Interviewer: The target is the CRISPR-associated endoribonuclease Cas2 from Chloroflexota: MVAGQFVVVAYDVPDDRRRERLHKALLNYGTPVQYSLFECLADEEELKRMKKQVQRIIKPRLDHVRYYYLCKACVKRIESTLGPEVAHEVEVLVV

The starting nanobody, numbered sequentially rather than by an antibody scheme, is: QVQLQESGGGLVQPGGSLRLSCAASGLTSSFNTMSWYRQAPGKERELVATTGFRGGSPQYADSVKGRFTISRDNAKNTVSLQMNSLKPEDTAVYYCNLFNVDDDDFEDYWGQGTQVTVSS

The predicted pose of the binder on its target:
């Protein structure tokens, strides 16, 4: 019963092709909840992999990516008017 | 080497349904994003539906939301597109895409395409 870290990934990637590839890569880790915003639930190793993939896609001089790490108490306080369900309710069971 | 094979296209009347399937072979990792694109004559290829490895966050073009459903079977490395309430504007060649995000294979792969024609 292992809960991953909840990480919000926000990005500003002007190039359409890099932005599409970034979106597709991030779908392996979380849910897009708004324009260029992902809510990800991943353990430490998955997060390391995700960041490596992001780095291979973006151009640091042109693109900006931010990672916001939320504690479990803070995740429970997330409120949305019409957004998708917060991913904190989806946990990976480790046997 | 990664290869993709689409199937399930055909001719259907408006309001009908089709189910497309895409089987991937030659994969060395399960970490990939599978997508369906389509290209109508004289138009650019557009993303229709996409889903990640876990299948938990499918995304759709606005023009197909509520009518199309993407699903994947990771055990068989297969992605499917259930197309309901088909319209003439859905007529296109549909392409399967796999974006592999493995350290050793960071590439897009494309199938040859399957024709979907919606006509009375």
């Amino acid at each position: 019963m292992v809960a991953g870290q909840f990480v919000v990934v926000a990005y500003d990637v002007p190039d359409d092709r890099r932005r599409e590839r970034l979106h597709k890569a991030l779908l392996n880790y979380g849910t897009p909840v708004q324009y260029s915003l992902f809510e990800c639930l991943a353990d430490e190793e998955e997060l390391k992999r995700m960041k490596k993939q992001v780095q291979r896609i973006i151009k640091p001089r042109l693109d900006h990516v931010r990672y916001y790490y939320l504690c479990k108490a803070c995740v429970k306080r997330i409120e949305s008017t019409l957004g998708p369900e917060v991913a904190h309710e989806v946990e990976v069971l480790v046997v | 080497q990664v290869q993709l094979q689409e199937s399930g296209g055909g001719l259907v009347q408006p309001g009908g349904s089709l189910r497309l399937s895409c089987a991937a072979s030659g994969l060395t990792s399960s970490f990939n994003t599978m997508s369906w694109y389509r290209q109508a004559p004289g138009k650019e290829r557009e993303l229709v539906a996409t889903t990640g490895f876990r299948g938990g966050s499918p995304q759709y073009a606005d023009s197909v939301k509520g009518r199309f459903t993407i699903s994947r079977d990771n055990a068989k490395n297969t992605v499917s597109l259930q197309m309901n309430s088909l319209k003439p504007e859905d007529t296109a060649v549909y392409y399967c895409n796999l974006f592999n995000v493995d350290d050793d294979d960071f590439e897009d792969y494309w199938g040859q395409g399957t024709q979907v024609t919606v006509s009375s």

Designer: Every structure and binding effect here is computed, not measured.

Interviewer: What do D102Q, D103Q and F106D do in CDR3?

Designer: The modelled interface deteriorates. Gln103 loses the salt bridge to target Lys52. Asp106 pairs with target Arg56 but gives up phenylalanine's packing against Gln53, Arg56 and Ile57, a patch that may prefer a hydrophobic partner.

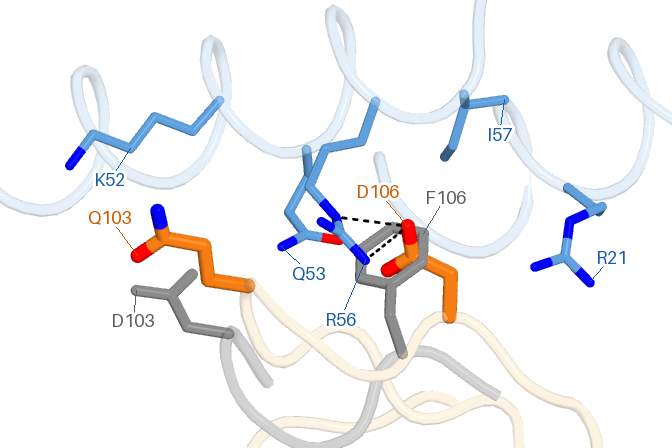
F106D and D103Q near target Lys52, Arg56 and Ile57, with old side chains gray, new ones orange and target residues blue. Here and below, any dashes link polar atoms that lie close in one sampled model; the text follows the consensus of the predictions, so the two can differ.

Interviewer: What about T33R, F53I and D103S, one in each CDR?

Designer: The modelled interaction gets far weaker, with no reliable pose. Thr33 normally lies against target Lys24 and hydrogen-bonds to Asn28. A long, positive arginine may fit poorly beside that lysine.

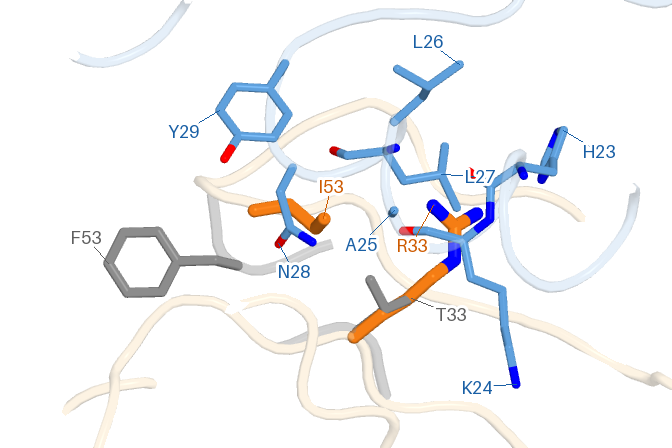
T33R and F53I overlaid on the earlier pose, near target Lys24 and Asn28.

Interviewer: And N32Q in CDR1, R54L in CDR2 and D103W?

Designer: The modelled interface deteriorates. Binder positions 32 and 54 only graze the target, before and after. Trp103 lies against target Lys52 and Arg56 but cannot form aspartate's salt bridge, which may be the cost.

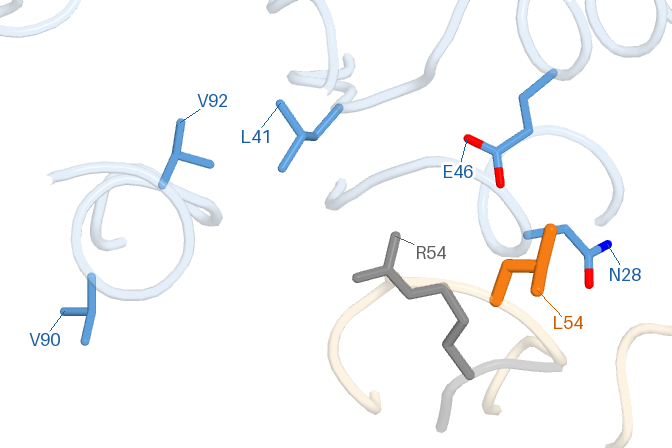
R54L near target Asn28, Leu41 and Val92.

Interviewer: Next, F31L in CDR1, with F106M and D108F in CDR3?

Designer: The modelled interface deteriorates sharply, and the binder's placement becomes uncertain. Two aromatic contacts go, as do Asp108's salt bridges to target Arg21 and Lys24. Those positive residues probably need an acidic partner.

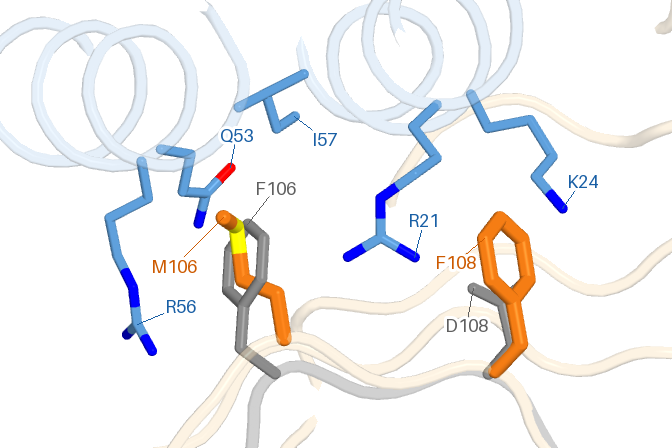
F106M and D108F overlaid on the earlier pose, near target Arg21, Lys24 and Ile57.

Interviewer: How do F31Y, T50D in CDR2 and F99L in CDR3 fare?

Designer: They make the modelled interaction weaker. Tyr31 adds hydrogen bonds to target Glu46 and Arg49, and Asp50 adds one to His23. But Leu99 reaches only target Lys24, where phenylalanine also covered Arg21 and Ile57, and binder Ser57 loses target Thr31. The losses apparently outweigh the gains.

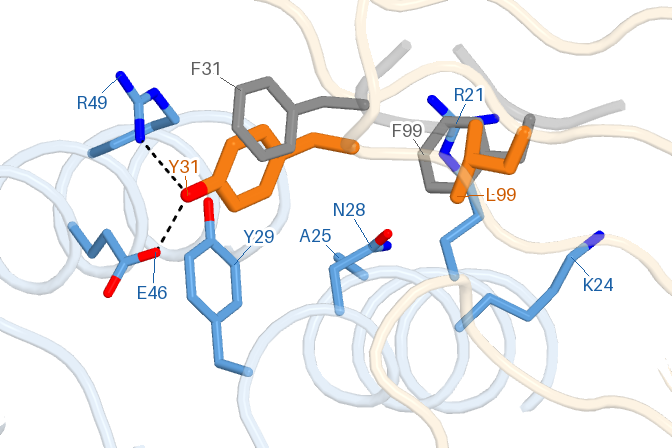
F31Y and F99L near target Arg21, Lys24, Glu46 and Arg49.

Interviewer: Suppose the candidate has S57L in CDR2, F99S and D108Y?

Designer: The modelled interaction gets much weaker, without a dependable pose. Ser57's hydroxyl, which bonded to target Gly30 and Thr31, is gone. So are both the ring and the charge facing target Arg21 and Lys24. Any of these could matter.

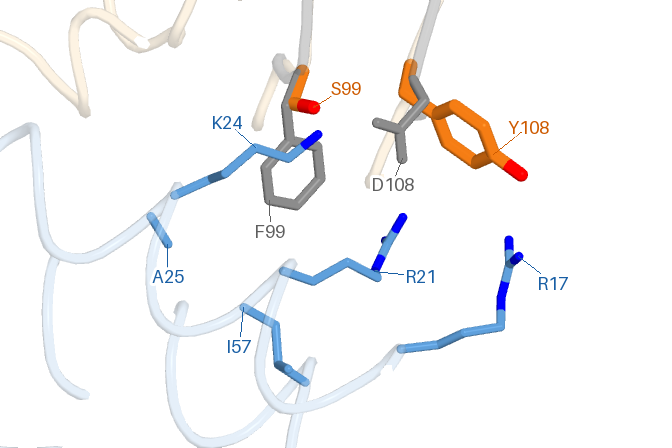
D108Y and F99S overlaid on the earlier pose, near target Arg21 and Lys24.

Interviewer: What happens with F31Y, plus G55I and S57N in CDR2?

Designer: The modelled interface improves, making this the running best. Tyr31 extends its packing from target Arg49 to Asn28 and Tyr29. Asn57 gives up target Thr31 but hydrogen-bonds to the backbone of Leu27 as well as Gly30, a natural job for an amide. Ile55 makes no lasting contact. The credit cannot be divided.

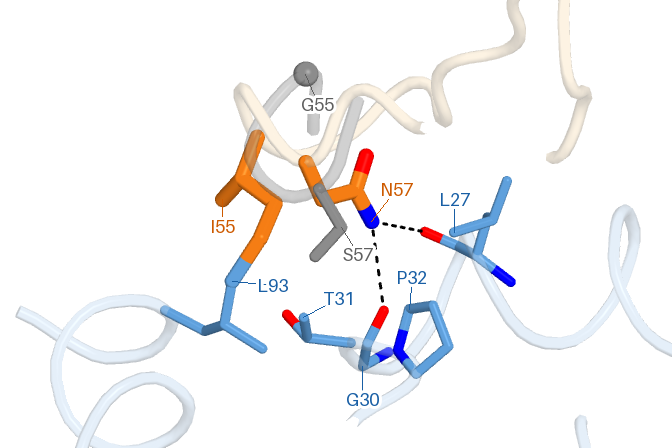
S57N and G55I near target Leu27, Gly30 and Thr31.

Interviewer: From there, S30Y and Y31W in CDR1, with D103G?

Designer: The modelled interaction gets weaker. Tyr30 finds no steady partner, and Trp31 covers the same residues as tyrosine. Gly103 loses the salt bridge to target Lys52 and the backbone bond to Arg56, perhaps also loosening the loop.

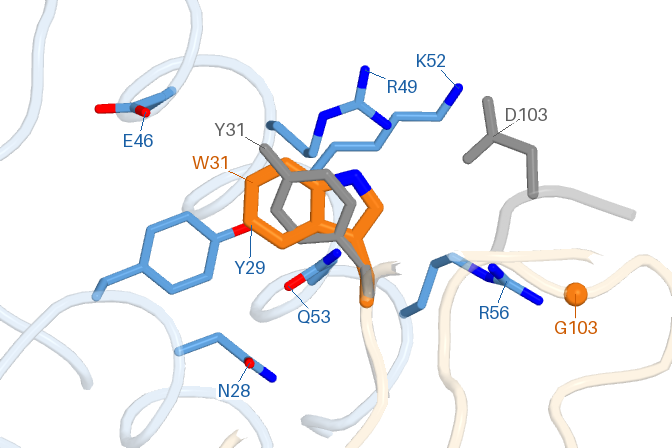
Y31W and D103G near target Tyr29, Arg49, Lys52 and Arg56.

Interviewer: And Y31W with G52K in CDR2 and F99Y?

Designer: A large deterioration of the modelled interface follows, with no convincing pose. Trp31 was accommodated before, so suspicion falls on the others. Lysine may crowd target Leu27, and a hydroxyl may not fit where Phe99 meets target Arg21, Lys24 and Ile57.

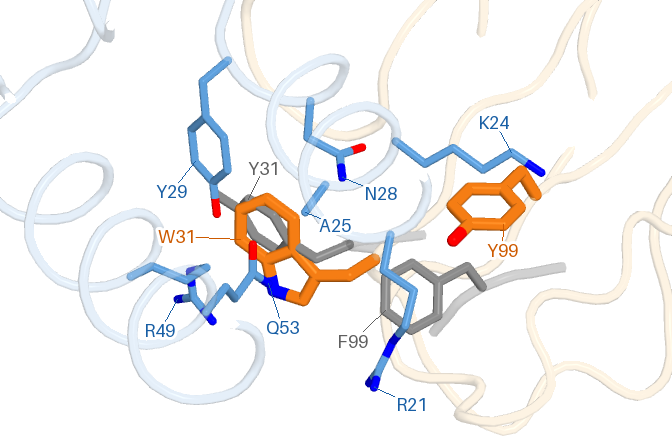
Y31W and F99Y near target Arg21, Lys24 and Arg49.

Interviewer: What about G52S and F53L in CDR2, with F106L?

Designer: The modelled interaction gets stronger, and all three are carried forward. Where glycine only brushed target Leu27, Ser52 packs against Leu27 and Asn28 and hydrogen-bonds to Asn28, plausibly the main gain. Binder Arg54 and Ile55 also settle against that stretch. Leu53 makes no steady contact, while Leu106 still covers target Arg56 and Ile57.

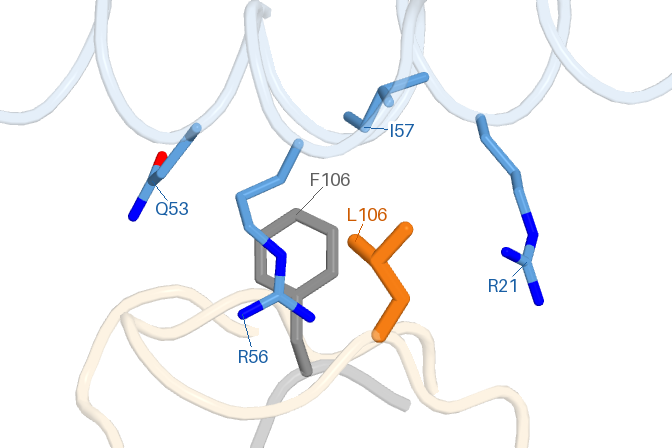
F106L near target Gln53, Arg56 and Ile57.

Interviewer: Then R54S and I55P in CDR2, with D103E?

Designer: The modelled interface deteriorates. Ser54 loses arginine's salt bridge to target Glu46 and its bond to the Asn28 backbone. Pro55 keeps Asn28 but leaves Leu27 and Tyr29. Glu103 regains a salt bridge to target Lys52, apparently too little compensation.

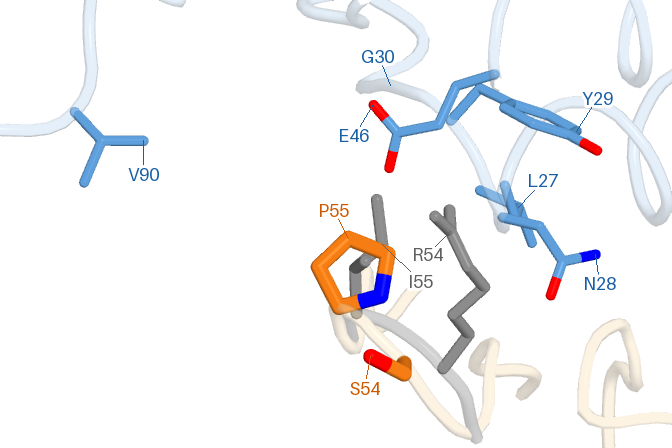
I55P and R54S near target Leu27, Asn28, Tyr29 and Glu46.

Interviewer: How about Y31M, F99R and D108N?

Designer: The modelled interaction becomes far weaker, and no pose is trustworthy. Tyr31's ring and hydrogen bond to target Arg49 go. Adding a positive charge while removing a negative one beside target Arg21 and Lys24 probably invites repulsion.

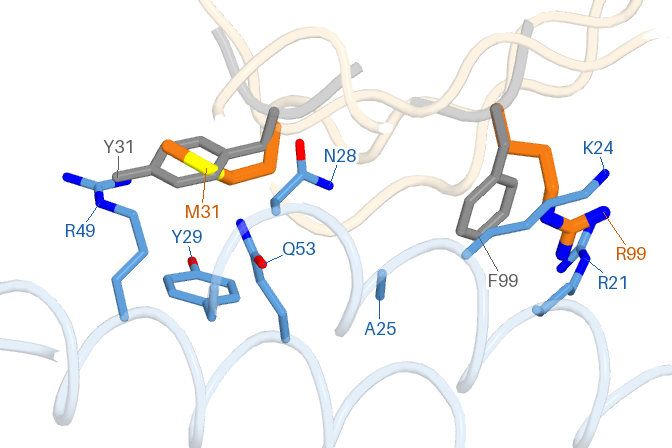
F99R and Y31M overlaid on the earlier pose, near target Arg21, Lys24 and Arg49.

Interviewer: And Y31F, I55S and, in CDR3, N100Q?

Designer: The modelled interface is essentially unchanged, so the running best stays. Phe31 keeps the packing without the hydrogen bond to target Arg49. Ser55 trades packing for bonds to the backbone of target Leu27 and Asn28, and binder position 100 still has no steady contact. The ring at 31 may matter more than its hydroxyl.

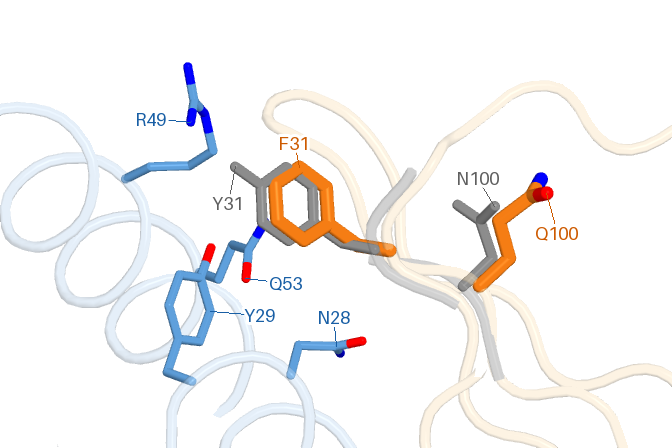
Y31F and N100Q near target Asn28, Tyr29, Arg49 and Gln53.

Interviewer: What comes of D102N, D104R and D105G in CDR3?

Designer: The modelled interface improves, giving a new running best. A backbone hydrogen bond to target Arg56 moves from binder position 104 to Asn102, and binder Val101 now packs against Arg56 and Ile57. Arg104 and Gly105 make little or no contact. None of these aspartates formed a salt bridge with the target, so removing them may ease repulsion within the loop.

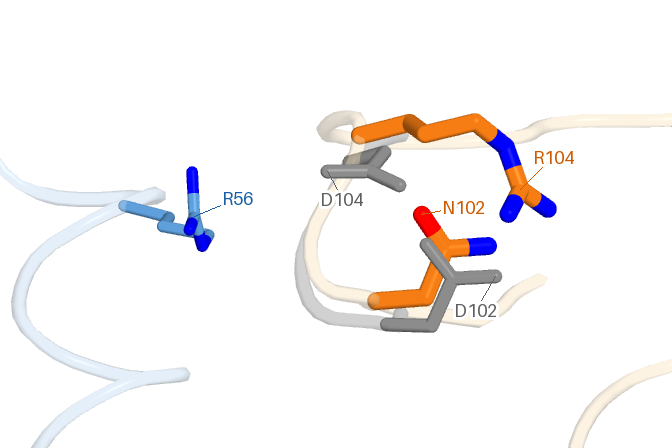
D102N and D104R near target Arg56.

Interviewer: On that background, N57T, N102K and D108L?

Designer: The modelled interaction gets much weaker, with no clear placement. Threonine may be too short for Asn57's bonds to target Leu27, Gly30 and Thr31. Lys102 brings positive charge near target Arg56, and Leu108 cannot pair with Arg21.

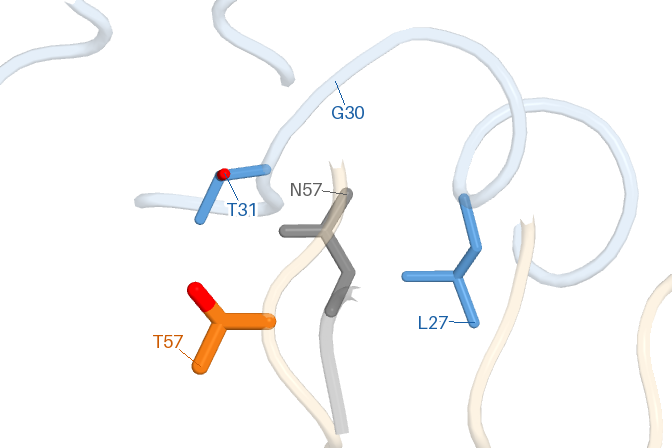
N57T overlaid on the earlier pose, near target Leu27, Gly30 and Thr31.

Interviewer: What about Y31V, R54N and L106Y?

Designer: With those, the modelled interface deteriorates. Val31 loses target Tyr29 and the hydrogen bond to Arg49, and Asn54 loses the salt bridge to Glu46. Tyr106 bonds to target Arg21 but leaves Arg56 and Ile57, while binder Asp108 switches from Arg21 to Lys24.

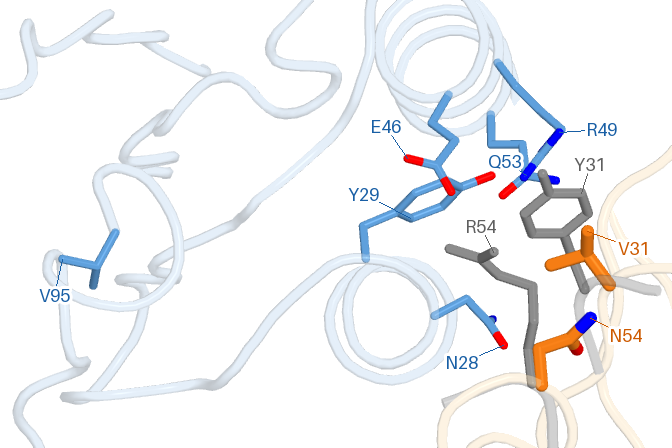
Y31V and R54N near target Tyr29, Glu46 and Arg49.

Interviewer: And T33A and S35E in CDR1, with N57Q?

Designer: The modelled interaction weakens greatly, leaving the pose unresolved. Alanine lacks the hydroxyl Thr33 offers target Lys24 and Asn28. Glutamate may crowd the spot where Ser35 grazed Lys24, and glutamine may overshoot Asn57's backbone partners.

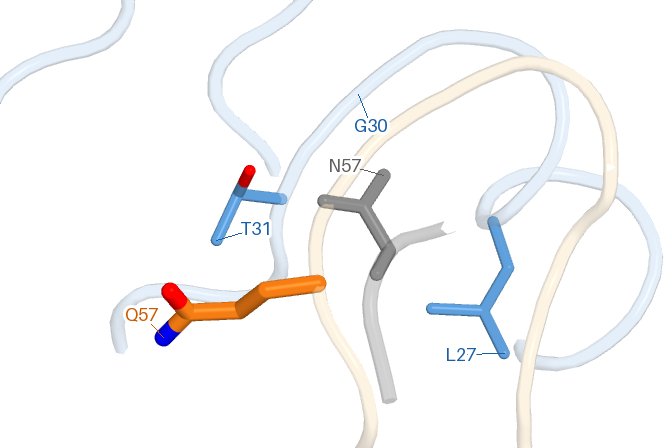
N57Q overlaid on the earlier pose, near target Leu27, Gly30 and Thr31.

Interviewer: What do Y31I, F99M and D103W do?

Designer: The modelled interface deteriorates steeply, and the binder shifts position. Ile31 loses target Tyr29 and the bond to Arg49, and Trp103 loses its backbone bond to Arg56. Met99 still covers target Arg21 and Lys24 and adds Ala25, so the contacts only partly explain such a large drop.

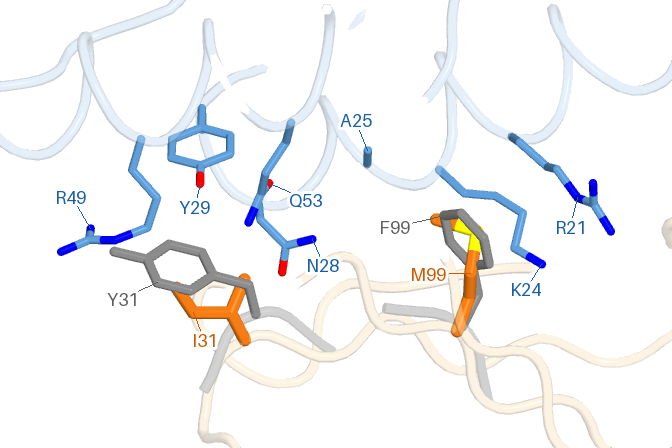
Y31I and F99M near target Arg21, Lys24, Tyr29 and Arg49.

Interviewer: Which design is best overall?

Designer: The one combining F31Y, G52S, F53L, G55I, S57N, D102N, D104R, D105G and F106L. Its modelled interaction is far stronger than the starting design's, and its pose is confidently predicted: QVQLQESGGGLVQPGGSLRLSCAASGLTSSYNTMSWYRQAPGKERELVATTSLRIGNPQYADSVKGRFTISRDNAKNTVSLQMNSLKPEDTAVYYCNLFNVNDRGLEDYWGQGTQVTVSS

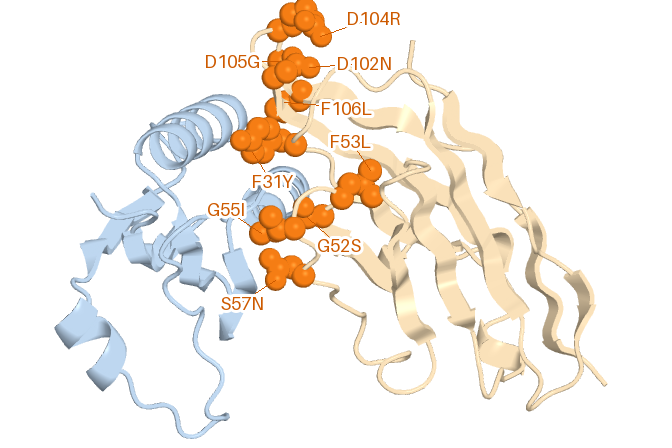
The final complex, target pale blue and binder pale orange, with side chains that differ from the start as orange spheres.

Interviewer: So what does this target want from a binder?

Designer: Around target Arg21 and Lys24, the predictions favor a ring and an acid, Phe99 and Asp108, supported by hydrogen bonds to Lys24 from binder Thr33, Tyr37 and Asn97. Along target Leu27 to Thr31, they favor compact polar residues, Ser52 and Asn57, with either isoleucine or serine at binder position 55. Target Tyr29 and Arg49 suit an aromatic at binder position 31, and Glu46 suits binder Arg54. Target Arg56 and Ile57 suit hydrophobic Val101 and Leu106, with backbone bonds to Arg56 from Asn102 and Asp103.

They disfavor replacing binder Thr33, Phe99, Asp103 or Asp108, placing positive charge against the target's basic residues, and putting a long side chain at binder position 52. Since mutations always came in groups, these preferences remain inferences.